Target, an HTH hxlR-type domain-containing protein from Cuniculiplasma (possibly a single domain): MMMNTVNKNQEICPIVETIKVIGGKWELTIIRYLSDRPMRFNELLRNAHGISSRTLSRILKILMEKGLVKRELISLQPVVVLYSLTESGSEIRPVIDALRKWGEKYITSGENTIY

Starting antibody Fv: VH: QVQLQQSGAELVKPGASVKLSCKASGYSFTFFFMYWVKQRPGQGLEWIGEINPEVGVTNFNEKFKSKATLTVDKSSSTAYMQLSSLTSEDSAVYYCTRYQYDDYWGQGTLVTVSA VL: DIQMTQSPASLSVSVGETVTITCRASENILNYLAWYQQKQGKSPQLLVYATSKLEDGVPSRFSGSGSGTQYSLKINSLQSEDFGSYYCQHLYSGSLTFGGGTKLEIK

The predicted pose of the binder on its target:
Amino acid sequence: MMMNTVNKNQEICPIVETIKVIGGKWELTIIRYLSDRPMRFNELLRNAHGISSRTLSRILKILMEKGLVKRELISLQPVVVLYSLTESGSEIRPVIDALRKWGEKYITSGENTIY
Amino acid sequence: QVQLQQSGAELVKPGASVKLSCKASGYSFTFFFMYWVKQRPGQGLEWIGEINPEVGVTNFNEKFKSKATLTVDKSSSTAYMQLSSLTSEDSAVYYCTRYQYDDYWGQGTLVTVSA
Amino acid sequence: DIQMTQSPASLSVSVGETVTITCRASENILNYLAWYQQKQGKSPQLLVYATSKLEDGVPSRFSGSGSGTQYSLKINSLQSEDFGSYYCQHLYSGSLTFGGGTKLEIK
Repeated sequence: MMMNTVNKNQEICPIVETIKVIGGKWELTIIRYLSDRPMRFNELLRNAHGISSRTLSRILKILMEKGLVKRELISLQPVVVLYSLTESGSEIRPVIDALRKWGEKYITSGENTIY
Repeated sequence: QVQLQQSGAELVKPGASVKLSCKASGYSFTFFFMYWVKQRPGQGLEWIGEINPEVGVTNFNEKFKSKATLTVDKSSSTAYMQLSSLTSEDSAVYYCTRYQYDDYWGQGTLVTVSA
Repeated sequence: DIQMTQSPASLSVSVGETVTITCRASENILNYLAWYQQKQGKSPQLLVYATSKLEDGVPSRFSGSGSGTQYSLKINSLQSEDFGSYYCQHLYSGSLTFGGGTKLEIK
């Protein structure tokens, strides 16, 4: 089951475990949107263009299980549920910023670079 | 440095429409939501709505849903707000603002609706 | 929508005094509250976010506090550049409404 990558245990453990949580197509995007403010499920679904509701549900469940996202029931009539970052979830912001800066320089530089 | 440069003052007649612009520079335009705010003379701030420039998804204050239309042009890093069916109640300064981590505001666009 | 009731609407004070401005939300907003300063003729500027976190460059004489439905902005030892208008805003859900504002004037 678990990858037995013992030869590089130190490097593989922290980076590999991080990738398992946030390394998919949508996980960092969802975290980025929740960095702005709490959002309802359908707000996230609309903003993460092309994600299915099944995929979004699975990602949110995983992020909640890892303590990065929290779900709060606000009202029962109408039912209002909000997703937001936990304190530990918010601590990934410097990583997102580094990815954005690197990507602007090396990945998207030929598409829409003004600077 | 981040800048939000808004279009110049508008003098318009009741019943007309006006389209205001907000040109962003110094950052990755699609990474952040753009918010719009109204301020009538001698009155407070009113949140109009927001747009996600990446996908064009919007969210509005109910009061402004039928009044304002928000769009973006990714190629020019410009957000737009069109105000329709103008009345004297629409005479105000309108701001664009970027929220997330750091807060930046445009200089405001004065719209005067006069017969 | 969540209503934000800000008080006082205006306040006349002298340099060196301490001021407290309050904001009441019609519902619990779970500390998703910001404070803005607007000087005459200028765009608003963020002072405090998440109830109590100071924006970079904001002097430490500003502080925010509160929880639930009750929030406050405190300005210790007012300086001449602090006069202007102050607004709270919730960033919790739905329409992201502002309070009605507080105009801070020289006595």

The site comprised helical residues (including R32, Y33, D36, R46, N47, R93, R100 and E104), loop residues R37 to M39 and H49, and a strand patch around E72, I74 and L82. Target residues are unprefixed; H: and L: mark the antibody's heavy and light chains, each numbered sequentially. All structures and changes in binding were computed, not measured. Each mutant was built on the incumbent, the best design up to that point.

## Mutant 1

H:N52->G, H:V55->S, L:L30->A and L:L91->N altered a hydrogen-bond partner of Y33 and N47, a contact with H49 and two marginal leucines. Relative to the incumbent, the predicted interaction was much weaker. No reliable pose emerged, possibly because glycine cannot supply asparagine's side-chain bonds.

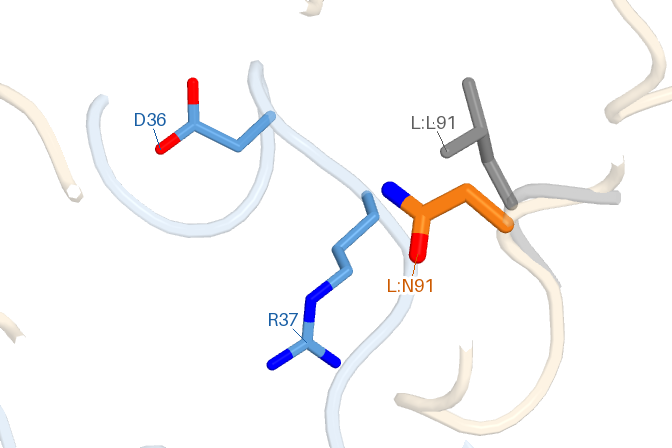
L:L91->N near D36 and R37, overlaid on the earlier pose (old side chain gray, new orange, target blue). Only one of the repeated predictions is pictured each time, with dashes for its possible hydrogen bonds; the description keeps to bonds found in a majority of the models.

## Mutant 2

H:S28->P, H:F31->Y, H:E54->N and H:V55->P replaced residues contacting E104, the R32/I96/R100 patch, R32/Y33 and H49, respectively. The complex was predicted to form less readily. Its geometry was uncertain, though the prolines may have strained CDR-H1 and CDR-H2.

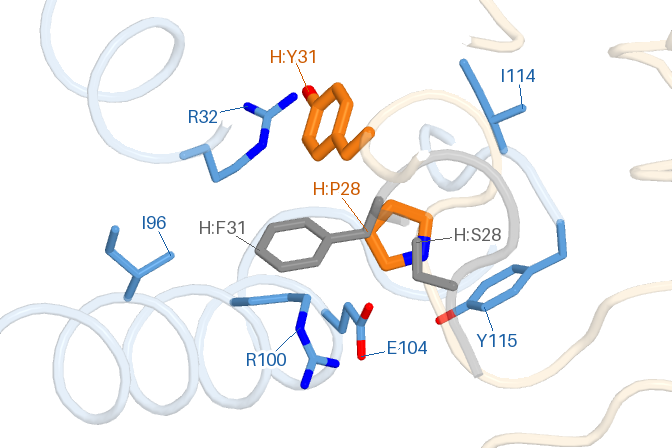
H:F31->Y and H:S28->P with R32, I96, R100 and E104.

## Mutant 3

H:E54->S, H:V55->N, H:Q100->P and L:Y92->F changed a salt bridge to R32, packing on H49, hydrogen bonds to R32 and D36, and packing on I74 and L82. Predicted binding came out weaker than the incumbent's. Without a dependable pose, the cause remained unresolved.

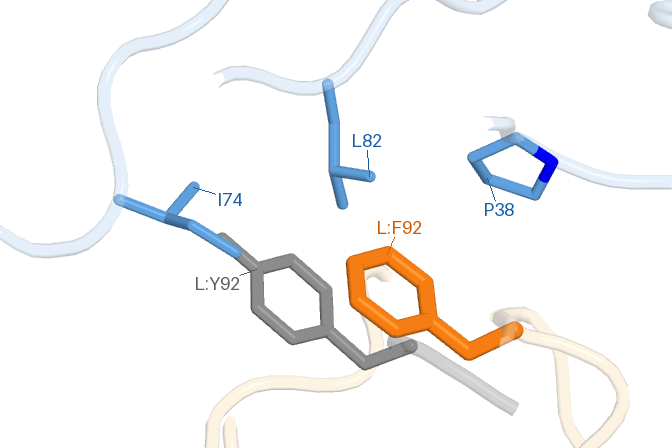
L:Y92->F with P38, I74 and L82.

## Mutant 4

H:F31->E, H:E54->M, H:Q100->R and H:Y101->S replaced three partners of R32 and a ring resting on R93. The modelled hold was about unchanged, and the incumbent stayed. H:E31 formed salt bridges with R32 and R100, and H:R100 with D36. These perhaps offset the lost contacts at H:54 and H:101 and repulsion between H:R100 and R93.

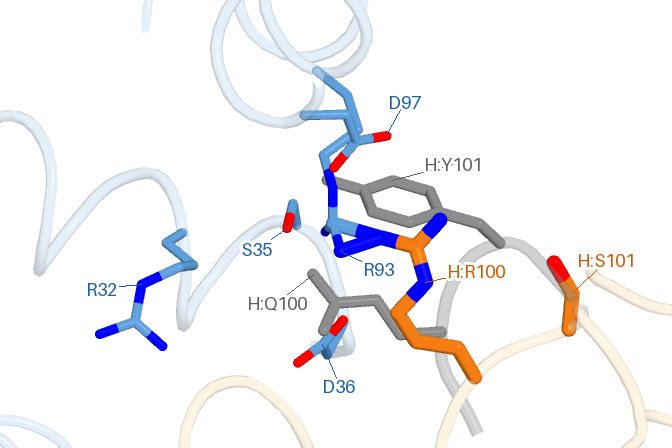
H:Q100->R and H:Y101->S with R32, D36, R93 and D97.

## Mutant 5

H:G26->D and H:Y27->W changed residues without steady contacts, while H:N52->S and H:V57->S changed those engaging Y33, R46 and N47. The predicted interaction was much weaker than the incumbent's. Placement was unreliable; serine may have been too short to reach both Y33 and N47.

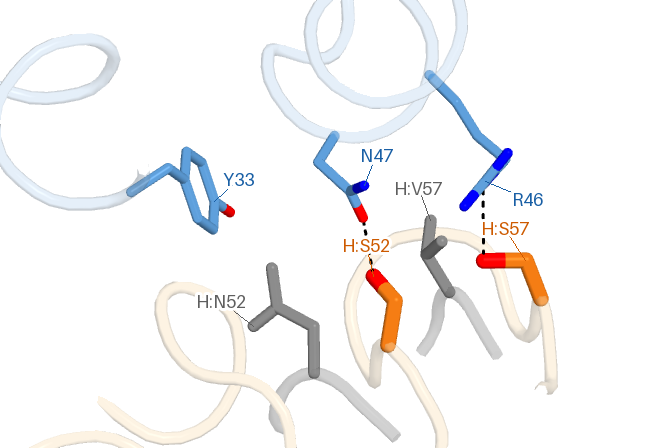
H:N52->S and H:V57->S with Y33, R46 and N47.

## Mutant 6

H:F31->A, H:E54->V and L:Y32->N replaced the ring against R32, I96 and R100, the acid paired with R32, and the ring on P38. The complex was expected to form far less readily. No trustworthy pose was found, and losing two packing surfaces without compensation was a plausible cause.

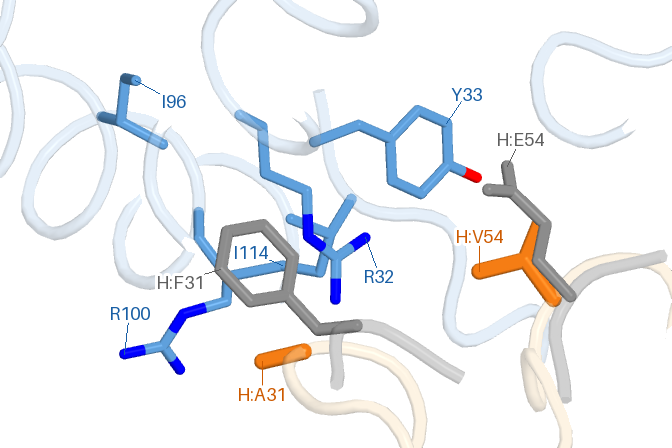
H:F31->A and H:E54->V with R32, Y33, I96 and R100.

## Mutant 7

H:F33->I replaced a ring packed on Y33 and M39, while H:Y35->F and H:Y99->I changed residues grazing R37 and D36. Computed binding came out far below the incumbent's. The pose was uncertain, but branched isoleucine may have fitted poorly where a flat ring had met Y33.

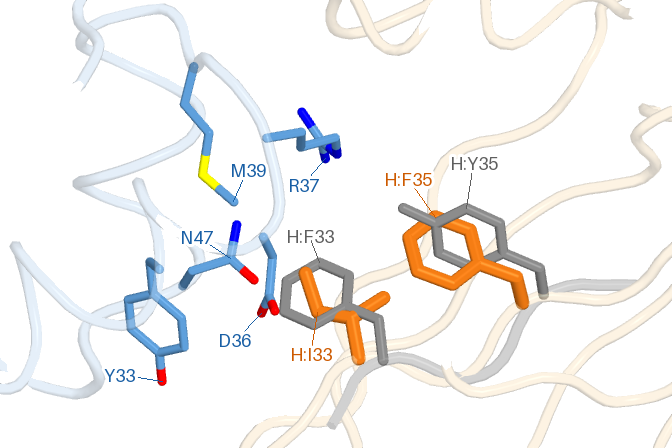
H:F33->I and H:Y35->F with Y33, D36, R37 and M39.

## Mutant 8

L:L30->R, L:L91->Y and L:S93->T changed residues that only brushed E72/I74, R37/P38 and R40, respectively. The predicted hold was much tighter, and this mutant became the incumbent. L:R30 formed a salt bridge with E72, L:T93 packed on L82, and L:Y92 gained contact with P38, while L:Y91 remained marginal. Better charge and shape matching at the strand patch probably helped, although no mutation was isolated.

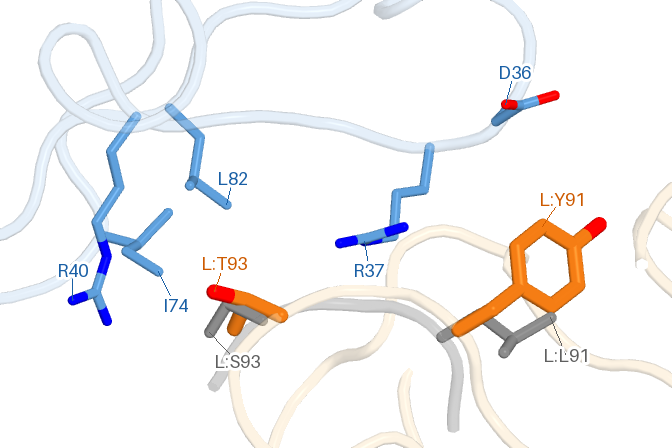
L:L91->Y and L:S93->T with D36, R37, R40 and L82.

## Mutant 9

H:E50->P, H:E54->T and H:Q100->Y replaced the acids paired with R37 and R32 and a residue packed on D36. Relative to the incumbent, the modelled interaction was much weaker. Both salt bridges vanished, and H:Y100 only grazed D36. Since losing H:E54 had been tolerated in mutant 4, the R37 pairing or a proline-induced distortion was the likelier cause.

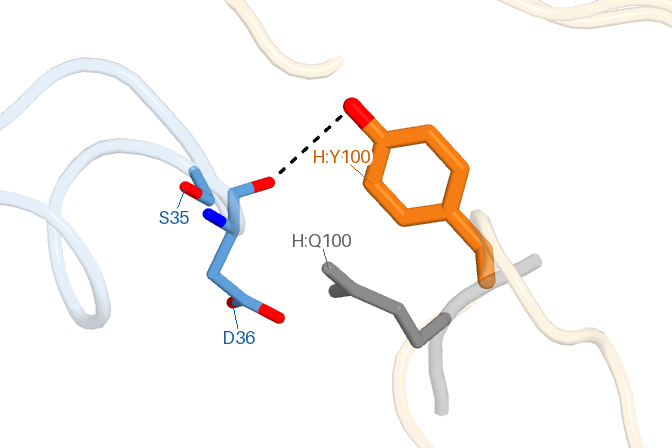
H:Q100->Y with S35 and D36.

## Mutant 10

H:Y27->S, H:S28->A, H:F33->I and L:Y91->V changed a light contact and hydrogen bonds with E104, packing on Y33 and M39, and a marginal contact with D36 to P38. The complex was predicted to form far less readily. H:A28 released E104, and H:I33 kept Y33 but lost M39, suggesting that the hydroxyl, the ring or both mattered.

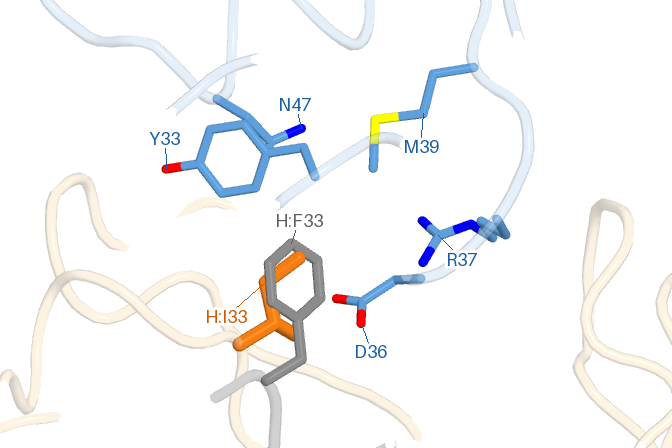
H:F33->I with Y33, M39 and N47.

## Mutant 11

H:Y27->T, H:Y99->N and L:Y91->V replaced tyrosines that lightly touched E104, D36 and D36 to P38, respectively. Predicted binding came out about equal, and the incumbent was retained. H:T27 hydrogen-bonded to E104, H:N99 lost contact, and L:V91 stayed peripheral. None of these rings appeared essential.

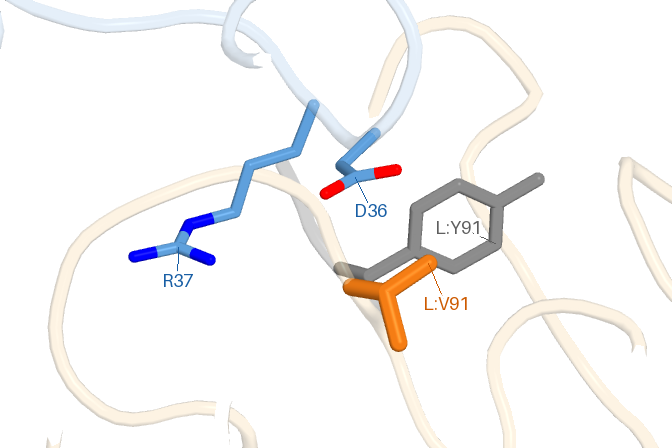
L:Y91->V with D36 and R37.

## Mutant 12

H:F32->D, H:F33->E and L:Y92->M replaced rings packed on R100, Y33/M39 and P38/I74/L82, respectively. The computed hold was much looser. No pose was dependable, but burying an acid against Y33 and M39 would probably have been costly.

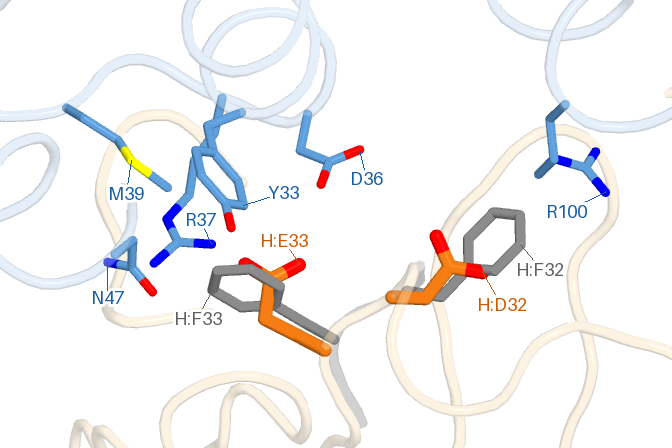
H:F33->E and H:F32->D near Y33, M39 and R100, overlaid on the earlier pose.

## Mutant 13

H:F31->I removed a ring lying on R32 and R100, while L:Y91->H and L:L96->I altered faint contacts around R37. The predicted interaction was much weaker than the incumbent's. H:I31 kept its backbone bond to R32 but no packing, H:S28 lost its side-chain bond to E104, and L:I96 lost contact. A shift of CDR-H1 may have outweighed gains such as L:H91 packing on D36.

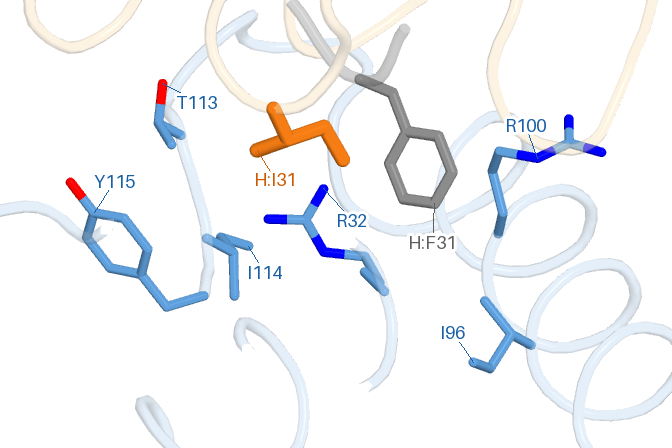
H:F31->I with R32, I96 and R100.

## Mutant 14

H:Y27->N, H:V57->Y and L:Y91->N changed residues that grazed E104, packed on R46 and skirted D36 to P38, respectively. The complex was expected to form far less readily. H:Y57 still packed on R46, and the asparagines hydrogen-bonded to T108 and the D36 backbone, although H:S28 lost its backbone bond to E104. These contacts did not explain so large a drop.

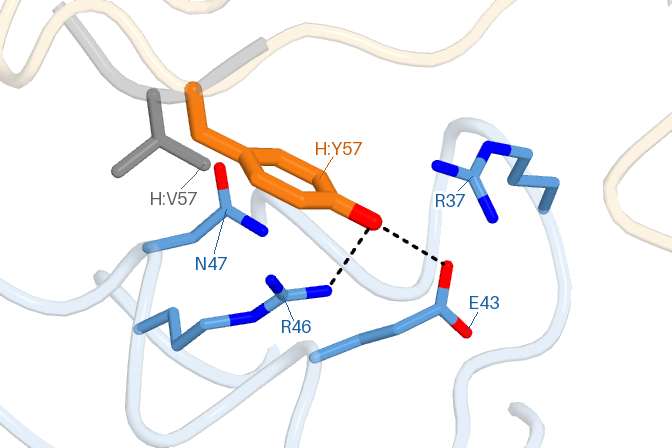
H:V57->Y with E43, R46 and N47.

## Mutant 15

H:Y27->E, H:V55->F, L:R30->Y and L:L96->V altered a slight contact with E104, packing on H49, the E72 salt bridge and a slight contact with R37. Modelled binding came out far weaker than the incumbent's. The pose was unreliable; losing the E72 pairing and placing an acid near E104 were both possible causes.

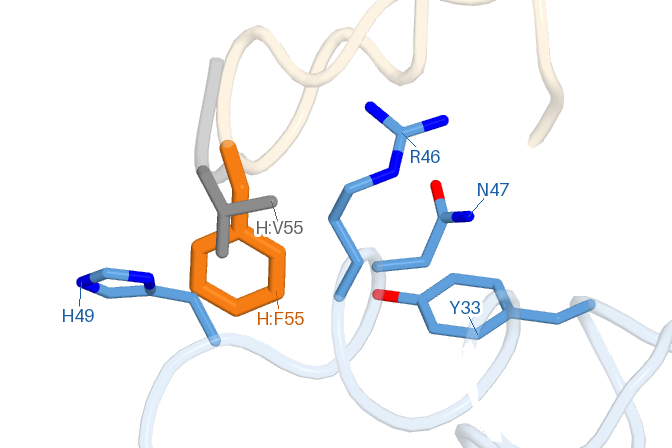
H:V55->F with Y33, N47 and H49.

## Mutant 16

H:F31->L, H:F32->L and H:Y99->P replaced rings that packed on R32/R100, packed on R100 and grazed D36, respectively. The predicted hold was tighter, making this the incumbent. H:L31 retained the R32 backbone bond and R100 packing, while H:L32 made no steady contact. H:D102 gained a salt bridge with R93 despite approaching D36, perhaps because proline reshaped CDR-H3.

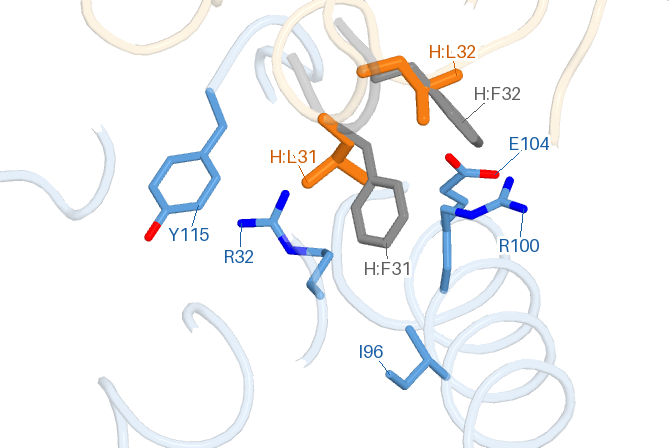
H:F31->L and H:F32->L with R32, I96 and R100.

## Mutant 17

H:L31->Y and L:Y92->F changed residues contacting R32/R100 and P38/L82, while H:Q100->P and L:G94->I changed two without steady contacts. Relative to the incumbent, the predicted interaction was stronger, and the mutations were kept. H:Y31 restored packing on R32, L:F92 reached I74, L:I94 packed on R37 and H:P99 settled against D36. The added nonpolar contact probably helped. H:Y31, H:P100 and L:F92 had all appeared in weaker mutants, so those earlier outcomes had been poor guides to individual residues.

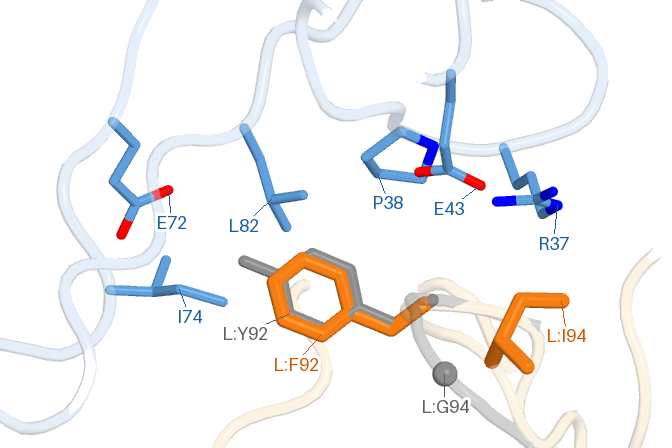
L:Y92->F and L:G94->I with R37, P38, I74 and L82.

## Final design and target preferences

The best design combined mutants 8, 16 and 17, had a confidently modelled interface, and was predicted to bind far more strongly than the start.

Final sequence: VH: QVQLQQSGAELVKPGASVKLSCKASGYSFTYLFMYWVKQRPGQGLEWIGEINPEVGVTNFNEKFKSKATLTVDKSSSTAYMQLSSLTSEDSAVYYCTRPPYDDYWGQGTLVTVSA VL: DIQMTQSPASLSVSVGETVTITCRASENIRNYLAWYQQKQGKSPQLLVYATSKLEDGVPSRFSGSGSGTQYSLKINSLQSEDFGSYYCQHYFTISLTFGGGTKLEIK

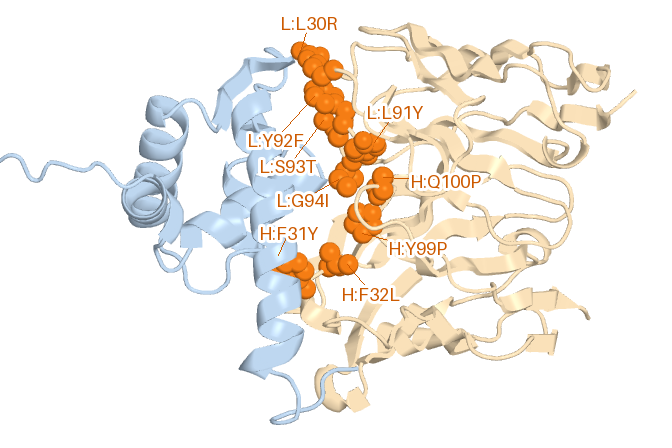
The final complex, with the target pale blue, the binder pale orange and changed side chains as orange spheres.

Because mutations were always grouped, single-position preferences remained inferences. The predictions favored a core of aromatic H:F33 against Y33, H:N52 hydrogen-bonding to Y33 and N47, and compact H:V55 and H:V57 against H49 and R46. They also favored H:S28 beside E104 and a side chain at H:31 able to engage R100, with tyrosine covering R32 as well.

Around this core, the favored designs paired opposite charges: L:R30 with E72, H:E50 with R37 and H:D102 with R93. Nonpolar surfaces came from L:Y32 and L:F92 on P38, L:F92 and L:T93 on the I74/L82 patch, and L:I94 on R37. Positions H:27, H:99, H:100 and L:91 accepted some substitution. The predictions argued against shrinking H:N52, replacing H:F33 or H:V55, putting alanine or isoleucine at H:31, and giving up the salt bridges to R37 and E72.